# Tuning an antibody against a MaoC/PaaZ domain

A glycine just past the end of a helix marks this site, offering bare backbone between a methionine and a phenylalanine. It belongs to the target, a MaoC/PaaZ C-terminal domain-containing protein from Bacillaceae. The binder is an antibody Fv, numbered sequentially along each chain. All structures and binding effects here are computed rather than measured.

Target: MSPTSMISHRLIFSKQDIRDYAEVSGDFNPIHLSEKDAKRMGFKACLVHGMLVMGRIGAVCRAQLGIEAFIKDYDIRFQAPVYVESPYELELEMEGHELSFHLYSKAGSSVIKGKTKINTSRMEDHHEW

Starting antibody: VH: EVQLVESGGGLVQPGGSLRLSCAASGFEEDVLAMSWVRQAPGKGLEWVATIDLDEGEIYYLDSVKGRFTISRDSSKNTLYLQMNSLRAEDTAVYYCAPLEDGRFDYWGQGTLVTVSS VL: DIQMTQSPSSLSASVGDRVTITCKASQNVYYPLAWYQQKPGKAPKTLIYLSSILDTGVPSRFSGSGSGTDFTLTISSLQPEDFATYFCLQVYGFPWTFGQGTKVEIK

Modelled complex:
């Protein structure tokens, strides 16, 4: 019996991902699309749109767990920006009816911390994480 | 430990000049941009100038453009602000601060510039 | 230039009160907005950046929200060390501009 399942998933957001999201969302802020403008604002690289990051985390959760854990009632905090073309590690942990998720940089620094409650009926095919 | 120490402030007459220095140390990574920010006595904060330490681009507040020159000595990790043609409205505490991730995360103690007859 | 207007200019509050300070931009600045705390005779200290990210070591009673033109700093339960002046800063466009400040005083 697995006590608490932990799933780790590598995330990286390509420049093409950002261009595609800008087209769909209408958010063409240069901080996401122009390295010169991002550096002018003191960032090391272009930033990923916050909503794109959240959408990708939701997609990973759905694929791994068969649930829509991010629909309504989750508590999330960004602790650092997410950079385009940089690798991140998403850790998912299921304990009872609570899904915790943490996004870490390659160096191990916490970037996003969050949790949500899920309905057991939404775990119909999987209780493993 | 990050340290920023401003110096070179003082009392000067209108039309005079001063050169401010900011000695920077303790940064673990290269700083991408350095700025001067000022605060007149009892007033709010005002951005003055920025130098990009990667490509060397320089930006000034319009009211100081042509009078102030920001520069850097990379061998000494020192930022300068040459202030010429000083006016009474330039009276302020001047801070140097690196810009990182869209904010000034470290500030020196400031150096007071007083422009008065 | 982008003007940043804070409200209120000052307020009096008691320890334990919830405090809300707003900052309004004269045009869209998207997210690169920071909040600073400054005590008399001291340099400013970062609280919030990118509108809502807490800087390292800042207590969780501080929170930031908003995007575009309307931004809010909230202190959920005011502490004695929180009596200070608060500033917002936009770094979306040059010249970078601060709000005029909000002084939070003990009642």
């Amino acid at each position: 019996m697995s006590p608490t399942s932990m799933i780790s998933h590598r995330l990286i957001f390509s420049k093409q991902d950002i261009r595609d999201y800008a087209e769909v969302s209408g958010d063409f802020n240069p901080i996401h699309l122009s390295e010169k403008d991002a550096k002018r604002m003191g960032f090391k690289a272009c930033l990923v749109h916050g909503m794109l990051v959240m959408g990708r985390i939701g997609a990973v959760c759905r694929a791994q767990l068969g649930i829509e854990a991010f629909i309504k009632d989750y508590d999330i905090r960004f602790q650092a920006p997410v950079y385009v073309e940089s690798p991140y590690e998403l850790e998912l942990e299921m304990e009872g009816h609570e899904l915790s998720f943490h996004l870490y940089s390659k160096a191990g620094s916490s970037v996003i911390k969050g949790k949500t409650k899920i309905n057991t009926s939404r775990m119909e095919d999987h209780h493993e994480w | 430990e990050v340290q920023l120490v401003e110096s070179g402030g003082g009392l000067v007459q209108p039309g005079g000049s001063l050169r401010l220095s900011c000695a920077a140390s303790g940064f673990e990574e290269d700083v991408l941009a350095m700025s001067w920010v000022r605060q007149a006595p009892g007033k709010g904060l005002e951005w003055v100038a920025t130098i990009d330490l990667d490509e060397g681009e320089i930006y000034y507040l319009d009211s100081v453009k042509g009078r102030f020159t920001i520069s850097r000595d990379s061998s000494k990790n020192t930022l300068y602000l040459q202030m010429n043609s000083l006016r009474a409205e330039d009276t302020a505490v001047y801070y140097c601060a690196p810009l990182e991730d869209g904010r000034f995360d470290y500030w020196g103690q400031g150096t007071l510039v007083t422009v008065s007859s | 230039d982008i003007q940043m207007t804070q409200s209120p200019s000052s307020l009096s509050a008691s320890v334990g009160d919830r405090v809300t300070i707003t900052c309004k931009a004269s045009q869209n600045v998207y997210y690169p907005l920071a909040w600073y705390q400054q005590k008399p005779g001291k340099a400013p200290k970062t609280l919030i950046y990118l509108s809502s990210i807490l800087d390292t070591g800042v207590p969780s009673r501080f929170s930031g929200s908003g995007s575009g033109t309307d931004f809010t700093l909230t202190i959920s339960s005011l502490q004695p060390e929180d009596f200070a002046t608060y500033f917002c800063l936009q770094v979306y466009g040059f010249p970078w501009t601060f709000g005029q400040g909000t002084k939070v005083e003990i009642k």

At the start, the heavy-chain CDR-H3 loop lies against target Met41, Gly42 and Phe43. The light chain reaches from target Asn29 and His32 across Arg40 to the Phe78–Pro81 stretch. Each variant is built on the current lead, initially this antibody, and compared with it.

## Light-chain Leu50Tyr and Ile53Val

Is this pair enhancing, neutral or detrimental? Strongly detrimental, by prediction.

In CDR-L2, Leu50 rests against target Phe43, Leu47 and Pro81, and Ile53 against target Phe78, Gln79 and Ala80. The variant has no reliable pose. Tyrosine may crowd the first patch, or valine may underfill the second.

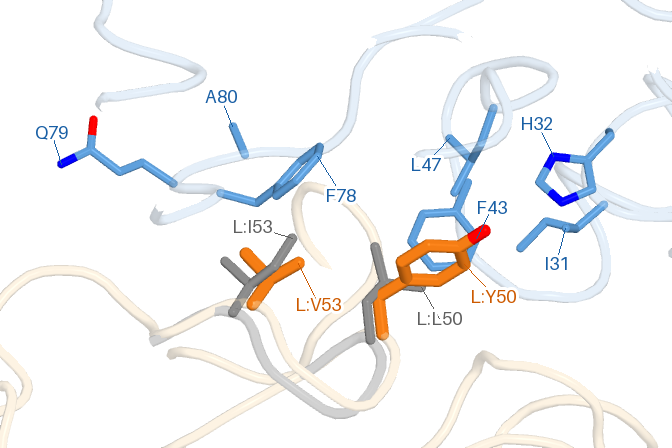
Light-chain Leu50Tyr and Ile53Val near target Phe43, Leu47 and Phe78, with old side chains gray, new ones orange and target residues blue. Only one of the repeated predictions is pictured each time, with dashes for its possible hydrogen bonds; the discussion ignores those that don't recur across predictions.

## Heavy-chain Gly102Leu and light-chain Ile53Ala

Would these mutations be a step backward? Yes, predicted binding worsens sharply.

In the current lead, Gly102 of CDR-H3 makes a backbone hydrogen bond with target Met41. Leucine adds bulk at that close approach, while alanine removes most of Ile53's nonpolar surface. Either could explain why no convincing complex emerges.

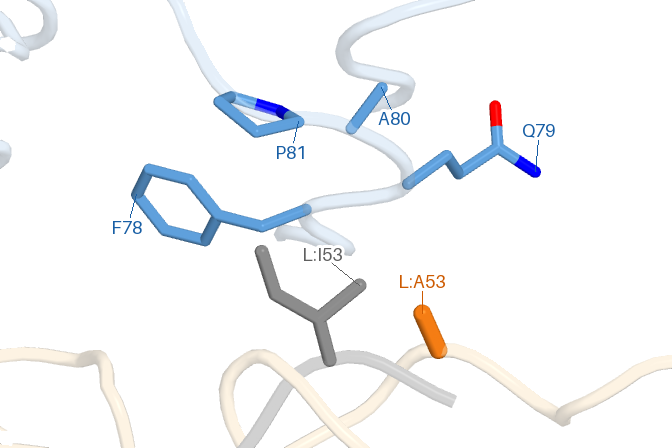
Light-chain Ile53Ala beside target Phe78, Gln79, Ala80 and Pro81.

## Heavy-chain Asp101Ile and light-chain Tyr49Met

Is a colleague right to think this variant binds more poorly? Yes, it is predicted to be far weaker.

Asp101 pairs its backbone with target Gly42, contacts target Phe43 and hydrogen-bonds to target Tyr83, a bond isoleucine's side chain cannot make. Framework Tyr49 only grazes target Gln79–Pro81. The variant's placement is too uncertain to show new contacts.

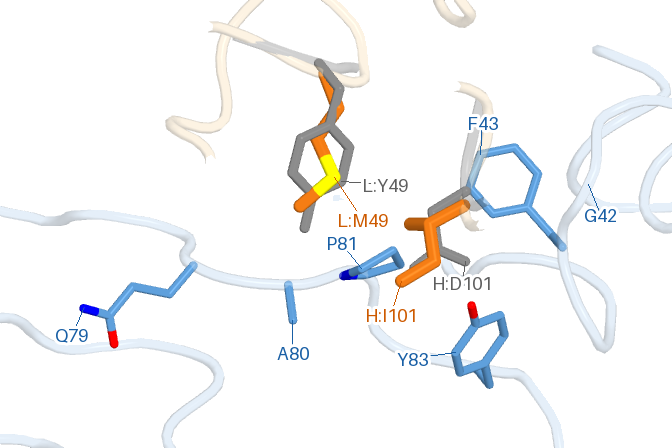
Heavy-chain Asp101Ile and light-chain Tyr49Met near target Gly42, Phe43, Pro81 and Tyr83.

## Heavy-chain Gly102Asp and light-chain Tyr92Leu

Does the antibody become less sticky with this pair? Yes, much less in the model.

Aspartate puts bulk and charge where Gly102 meets the target backbone. Leucine removes the ring of CDR-L3 Tyr92, a residue that leans on target Met41 and hydrogen-bonds through its backbone to target Arg40. With no dependable pose, the cause stays open.

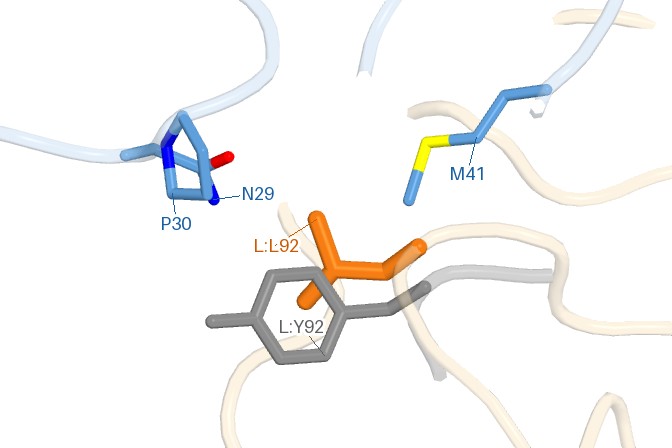
Light-chain Tyr92Leu beside target Asn29, Pro30 and Met41.

## Heavy-chain Glu100Gly and light-chain Val91Thr

Does binding drop in this variant? No, predicted binding climbs.

Val91 only brushes target Met41, whereas the similarly shaped threonine hydrogen-bonds to its backbone. Heavy-chain position 100 skims target Gly42 before and after, but glycine may let the loop resettle: Gly102 switches its backbone bond from target Met41 to Gly42. Either mutation could help, and both enter the current lead.

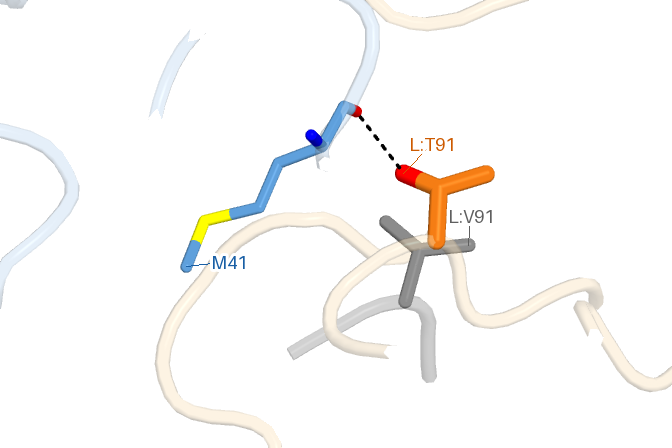
Light-chain Val91Thr beside target Met41.

## Light-chain Tyr30His and Thr91Phe

How would you classify the effect of these mutations on affinity? The prediction is neutral.

Histidine in CDR-L1 lies against target Asn29 as tyrosine did. Phenylalanine gives up Thr91's hydrogen bond and makes only glancing contact with target Met41, so that bond appears dispensable in this pairing. Neither mutation is kept.

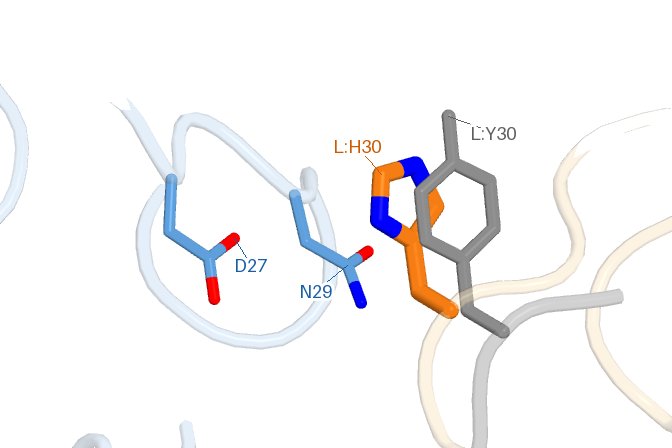
Light-chain Tyr30His beside target Asp27 and Asn29.

## Heavy-chain Asp54Glu and light-chain Pro32Phe

Is this pair a step backward? Yes, a large one in predicted binding.

Glutamate in CDR-H2 keeps the salt bridge to target Lys39 and adds packing there. Phenylalanine contacts target Ile31, as proline did. However, light-chain Tyr30 leaves target Asn29, and heavy-chain Gly102 returns to target Met41. Losing the rigid proline may reshape CDR-L1, though the contacts hardly explain so large a fall.

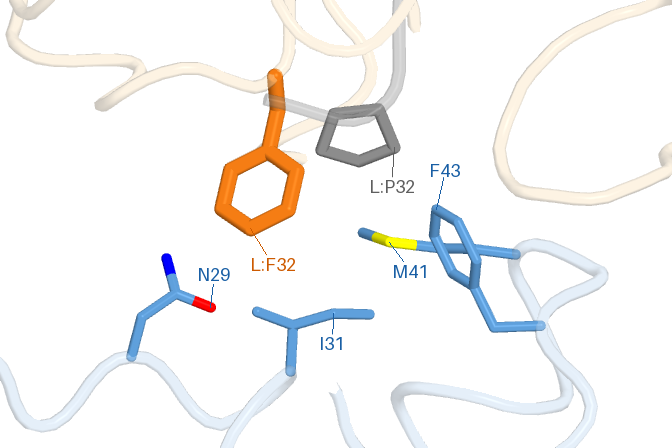
Light-chain Pro32Phe among target Asn29, Ile31, Met41 and Phe43.

## Heavy-chain Ala33Leu and light-chain Tyr30Gln

A colleague suspects this variant binds more poorly; do you agree? No, it is predicted to bind more strongly.

Glutamine keeps tyrosine's packing against target Asn29 and adds a hydrogen bond, plausibly because the two amides suit each other. In CDR-H1, Ala33 has no lasting contact, while leucine just reaches target Lys39 and Gly42. Their shares of the gain are unknown, and both join the current lead.

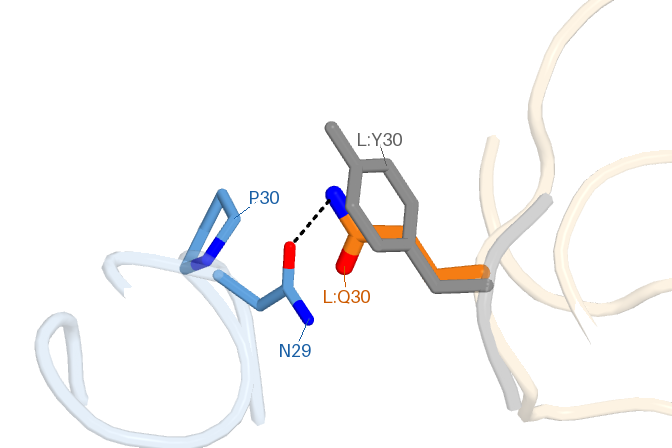
Light-chain Tyr30Gln beside target Asn29 and Pro30.

## Light-chain Gly93Asp and Phe94Tyr

Do these mutations make the antibody less sticky? No, it is about equally sticky in the model.

Aspartate forms a salt bridge with target Arg40, where glycine had no stable contact. Tyrosine keeps phenylalanine's packing on that arginine and bonds to its backbone. Heavy-chain Tyr59 loses its own Arg40 bond, however, perhaps cancelling the gains. The current lead stays.

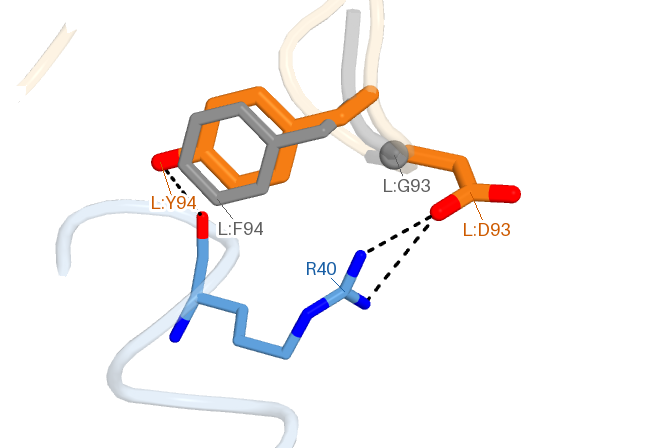
Light-chain Gly93Asp and Phe94Tyr around target Arg40.

## Heavy-chain Asp101Leu and light-chain Trp96Asp

Does binding fall with this pair? Yes, it is predicted to drop.

Leucine keeps the backbone bond to target Gly42 and covers target Phe43 and Pro81, but loses the Tyr83 hydrogen bond. Aspartate gives up Trp96's light touch on target Arg40, and heavy-chain Tyr59 also releases that arginine. The added nonpolar contact seems not to repay these losses.

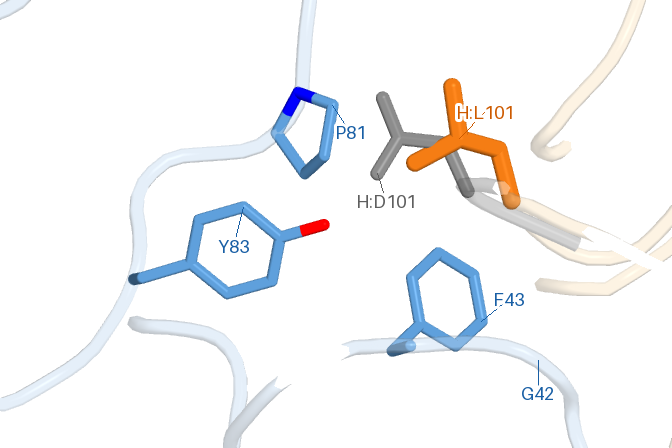
Heavy-chain Asp101Leu among target Gly42, Phe43, Pro81 and Tyr83.

## Heavy-chain Tyr59Gly and Asp101Ala

Are these mutations enhancing, neutral or detrimental? The computed effect is detrimental.

Glycine removes Tyr59's hydrogen bond to target Arg40. Alanine keeps the backbone link to target Gly42 and touches Phe43, but no longer engages Pro81 or Tyr83. Light-chain Thr91 also loses its bond, so the decline may reflect several missing polar contacts.

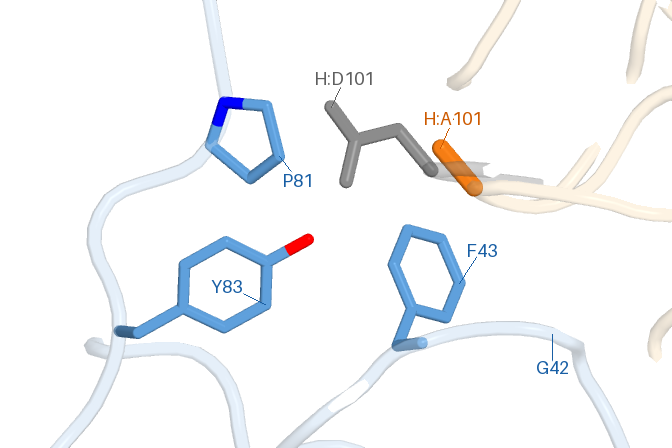
Heavy-chain Asp101Ala near target Gly42, Phe43, Pro81 and Tyr83.

## Heavy-chain Asp101Phe and light-chain Thr91Ile

Would this variant set the antibody back? Yes, predicted binding is much worse.

Phenylalanine meets target Phe43 and keeps the Gly42 backbone bond, but abandons Pro81 and Tyr83. Isoleucine trades Thr91's hydrogen bond for packing on target Met41. Heavy-chain Leu99 and Gly102 lose their hold on target Gly42, suggesting that the added bulk displaces CDR-H3.

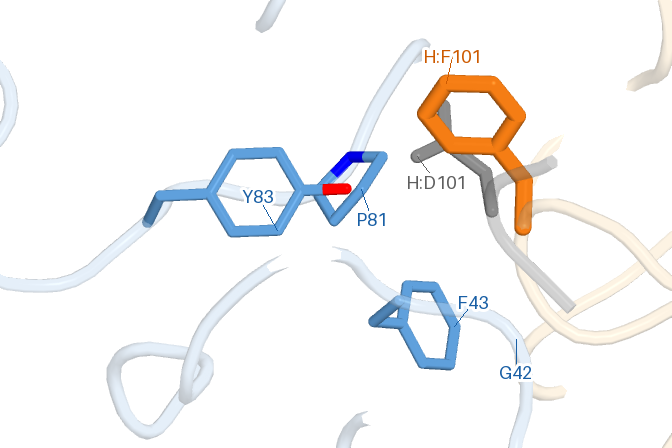
Heavy-chain Asp101Phe near target Gly42, Phe43, Pro81 and Tyr83.

## Heavy-chain Leu33Ile and Gly102Ser

Is a colleague correct to expect poorer binding here? Yes, the prediction agrees.

Isoleucine settles on target Gly42, which leucine only skims. Serine keeps glycine's backbone bond there, adds one to the target Met41 backbone and contacts Phe43. Yet heavy-chain Asp101 loses its Gly42 bond and Tyr59 its Arg40 bond, so the new contacts may come at their neighbours' expense.

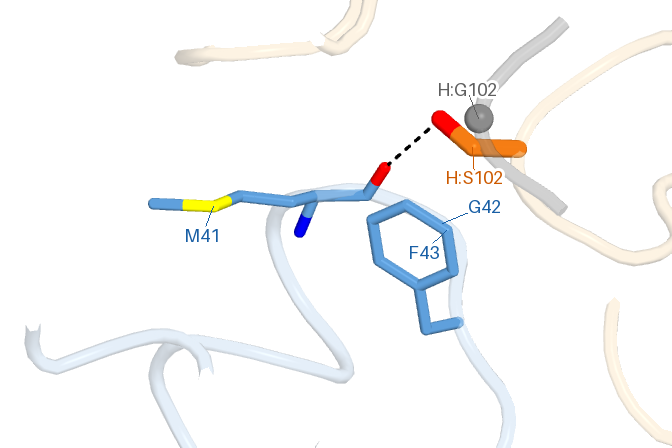
Heavy-chain Gly102Ser beside target Met41, Gly42 and Phe43.

## Heavy-chain Gly102Val and light-chain Pro32Met

Does this pair reduce stickiness? Yes, predicted binding is far weaker.

Valine brings a branched side chain to Gly102's close approach to target Gly42. Flexible methionine replaces a proline lying lightly against target Ile31, Met41 and Phe43. No credible pose results, possibly through crowding or altered loop shape.

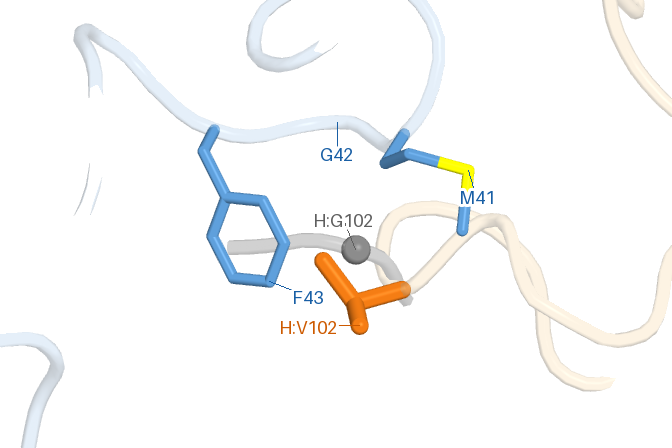
Heavy-chain Gly102Val beside target Met41, Gly42 and Phe43.

## Heavy-chain Glu29Lys and Gly102His

Does binding drop with these mutations? Yes, steeply in the prediction.

Glu29 lies at the edge of target Lys44, so lysine could bring like charges together. Histidine needs room for a ring where Gly102 bonds to target Gly42. The model cannot place this variant with confidence, leaving both explanations tentative.

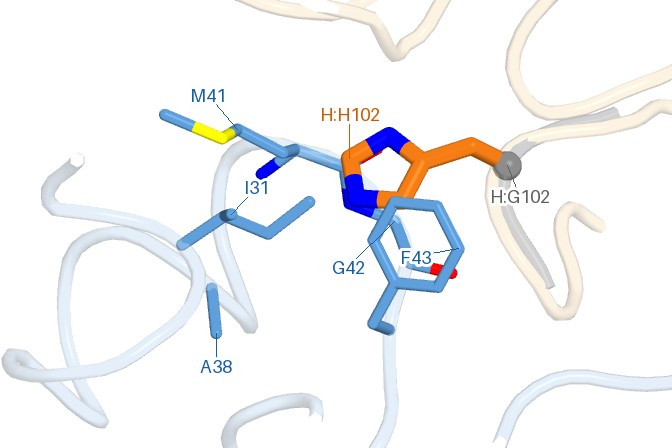
Heavy-chain Gly102His, laid onto the earlier design's pose, near target Ala38, Met41, Gly42 and Phe43.

## Heavy-chain Tyr59Gln and Gly102Ser

Is this pair's effect enhancing, neutral or detrimental? It is predicted to be detrimental.

Glutamine only brushes target Arg40, losing tyrosine's hydrogen bond. Serine again keeps the target Gly42 bond and adds Met41 and Phe43 contacts, while light-chain Thr91 loses its Met41 bond. Both serine variants lack the Tyr59 bond, so serine's own cost is unclear.

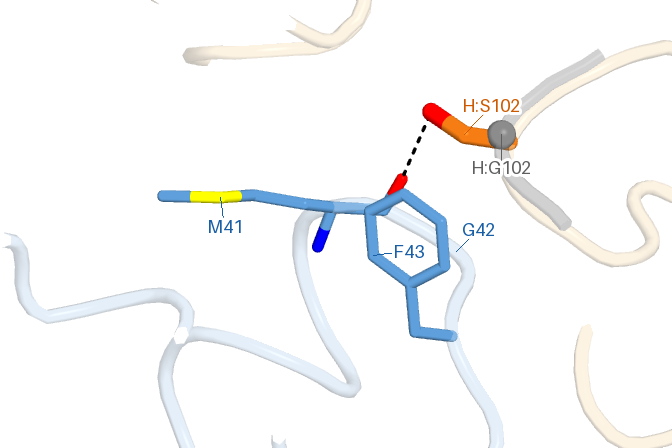
Heavy-chain Gly102Ser against target Met41, Gly42 and Phe43.

## What this target wants

The best design carries heavy-chain Ala33Leu and Glu100Gly with light-chain Tyr30Gln and Val91Thr. It is predicted to bind far better than the starting antibody, with a confidently modelled interface.

Final antibody: VH: EVQLVESGGGLVQPGGSLRLSCAASGFEEDVLLMSWVRQAPGKGLEWVATIDLDEGEIYYLDSVKGRFTISRDSSKNTLYLQMNSLRAEDTAVYYCAPLGDGRFDYWGQGTLVTVSS VL: DIQMTQSPSSLSASVGDRVTITCKASQNVQYPLAWYQQKPGKAPKTLIYLSSILDTGVPSRFSGSGSGTDFTLTISSLQPEDFATYFCLQTYGFPWTFGQGTKVEIK

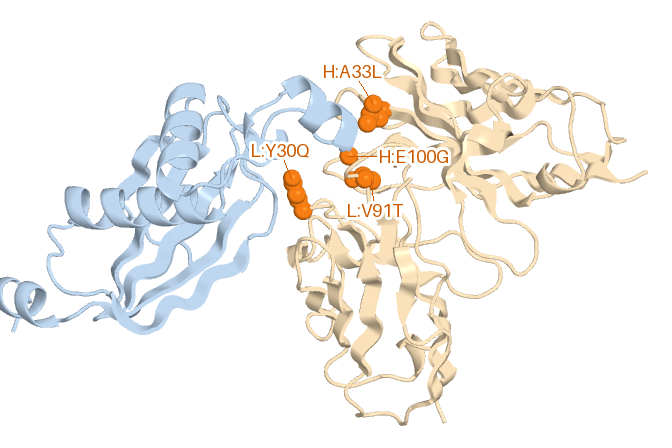
The final complex, with the target pale blue, the binder pale orange and side chains that differ from the start as orange spheres.

The predictions favor a compact CDR-H3 against target Gly42, with heavy-chain glycines at 100 and 102 and Asp101 reaching target Tyr83. Around target Arg40, they favor keeping heavy-chain Glu57 for charge, Tyr59 for hydrogen bonding and light-chain Phe94 for packing.

On the light chain, the favored design offers polar Gln30 to target Asn29 and Thr91 to the Met41 backbone, although position 91 tolerates phenylalanine in one pairing. Aliphatic Leu50 and Ile53 cover target Phe43, Leu47 and Phe78–Pro81.

The predictions discourage side chains at heavy-chain 102, especially those larger than serine, nonpolar replacements for heavy-chain Asp101 and large replacements for light-chain Pro32. Since every mutation comes paired with another, these preferences are inferences. They also suggest avoiding new contacts that displace existing hydrogen bonds.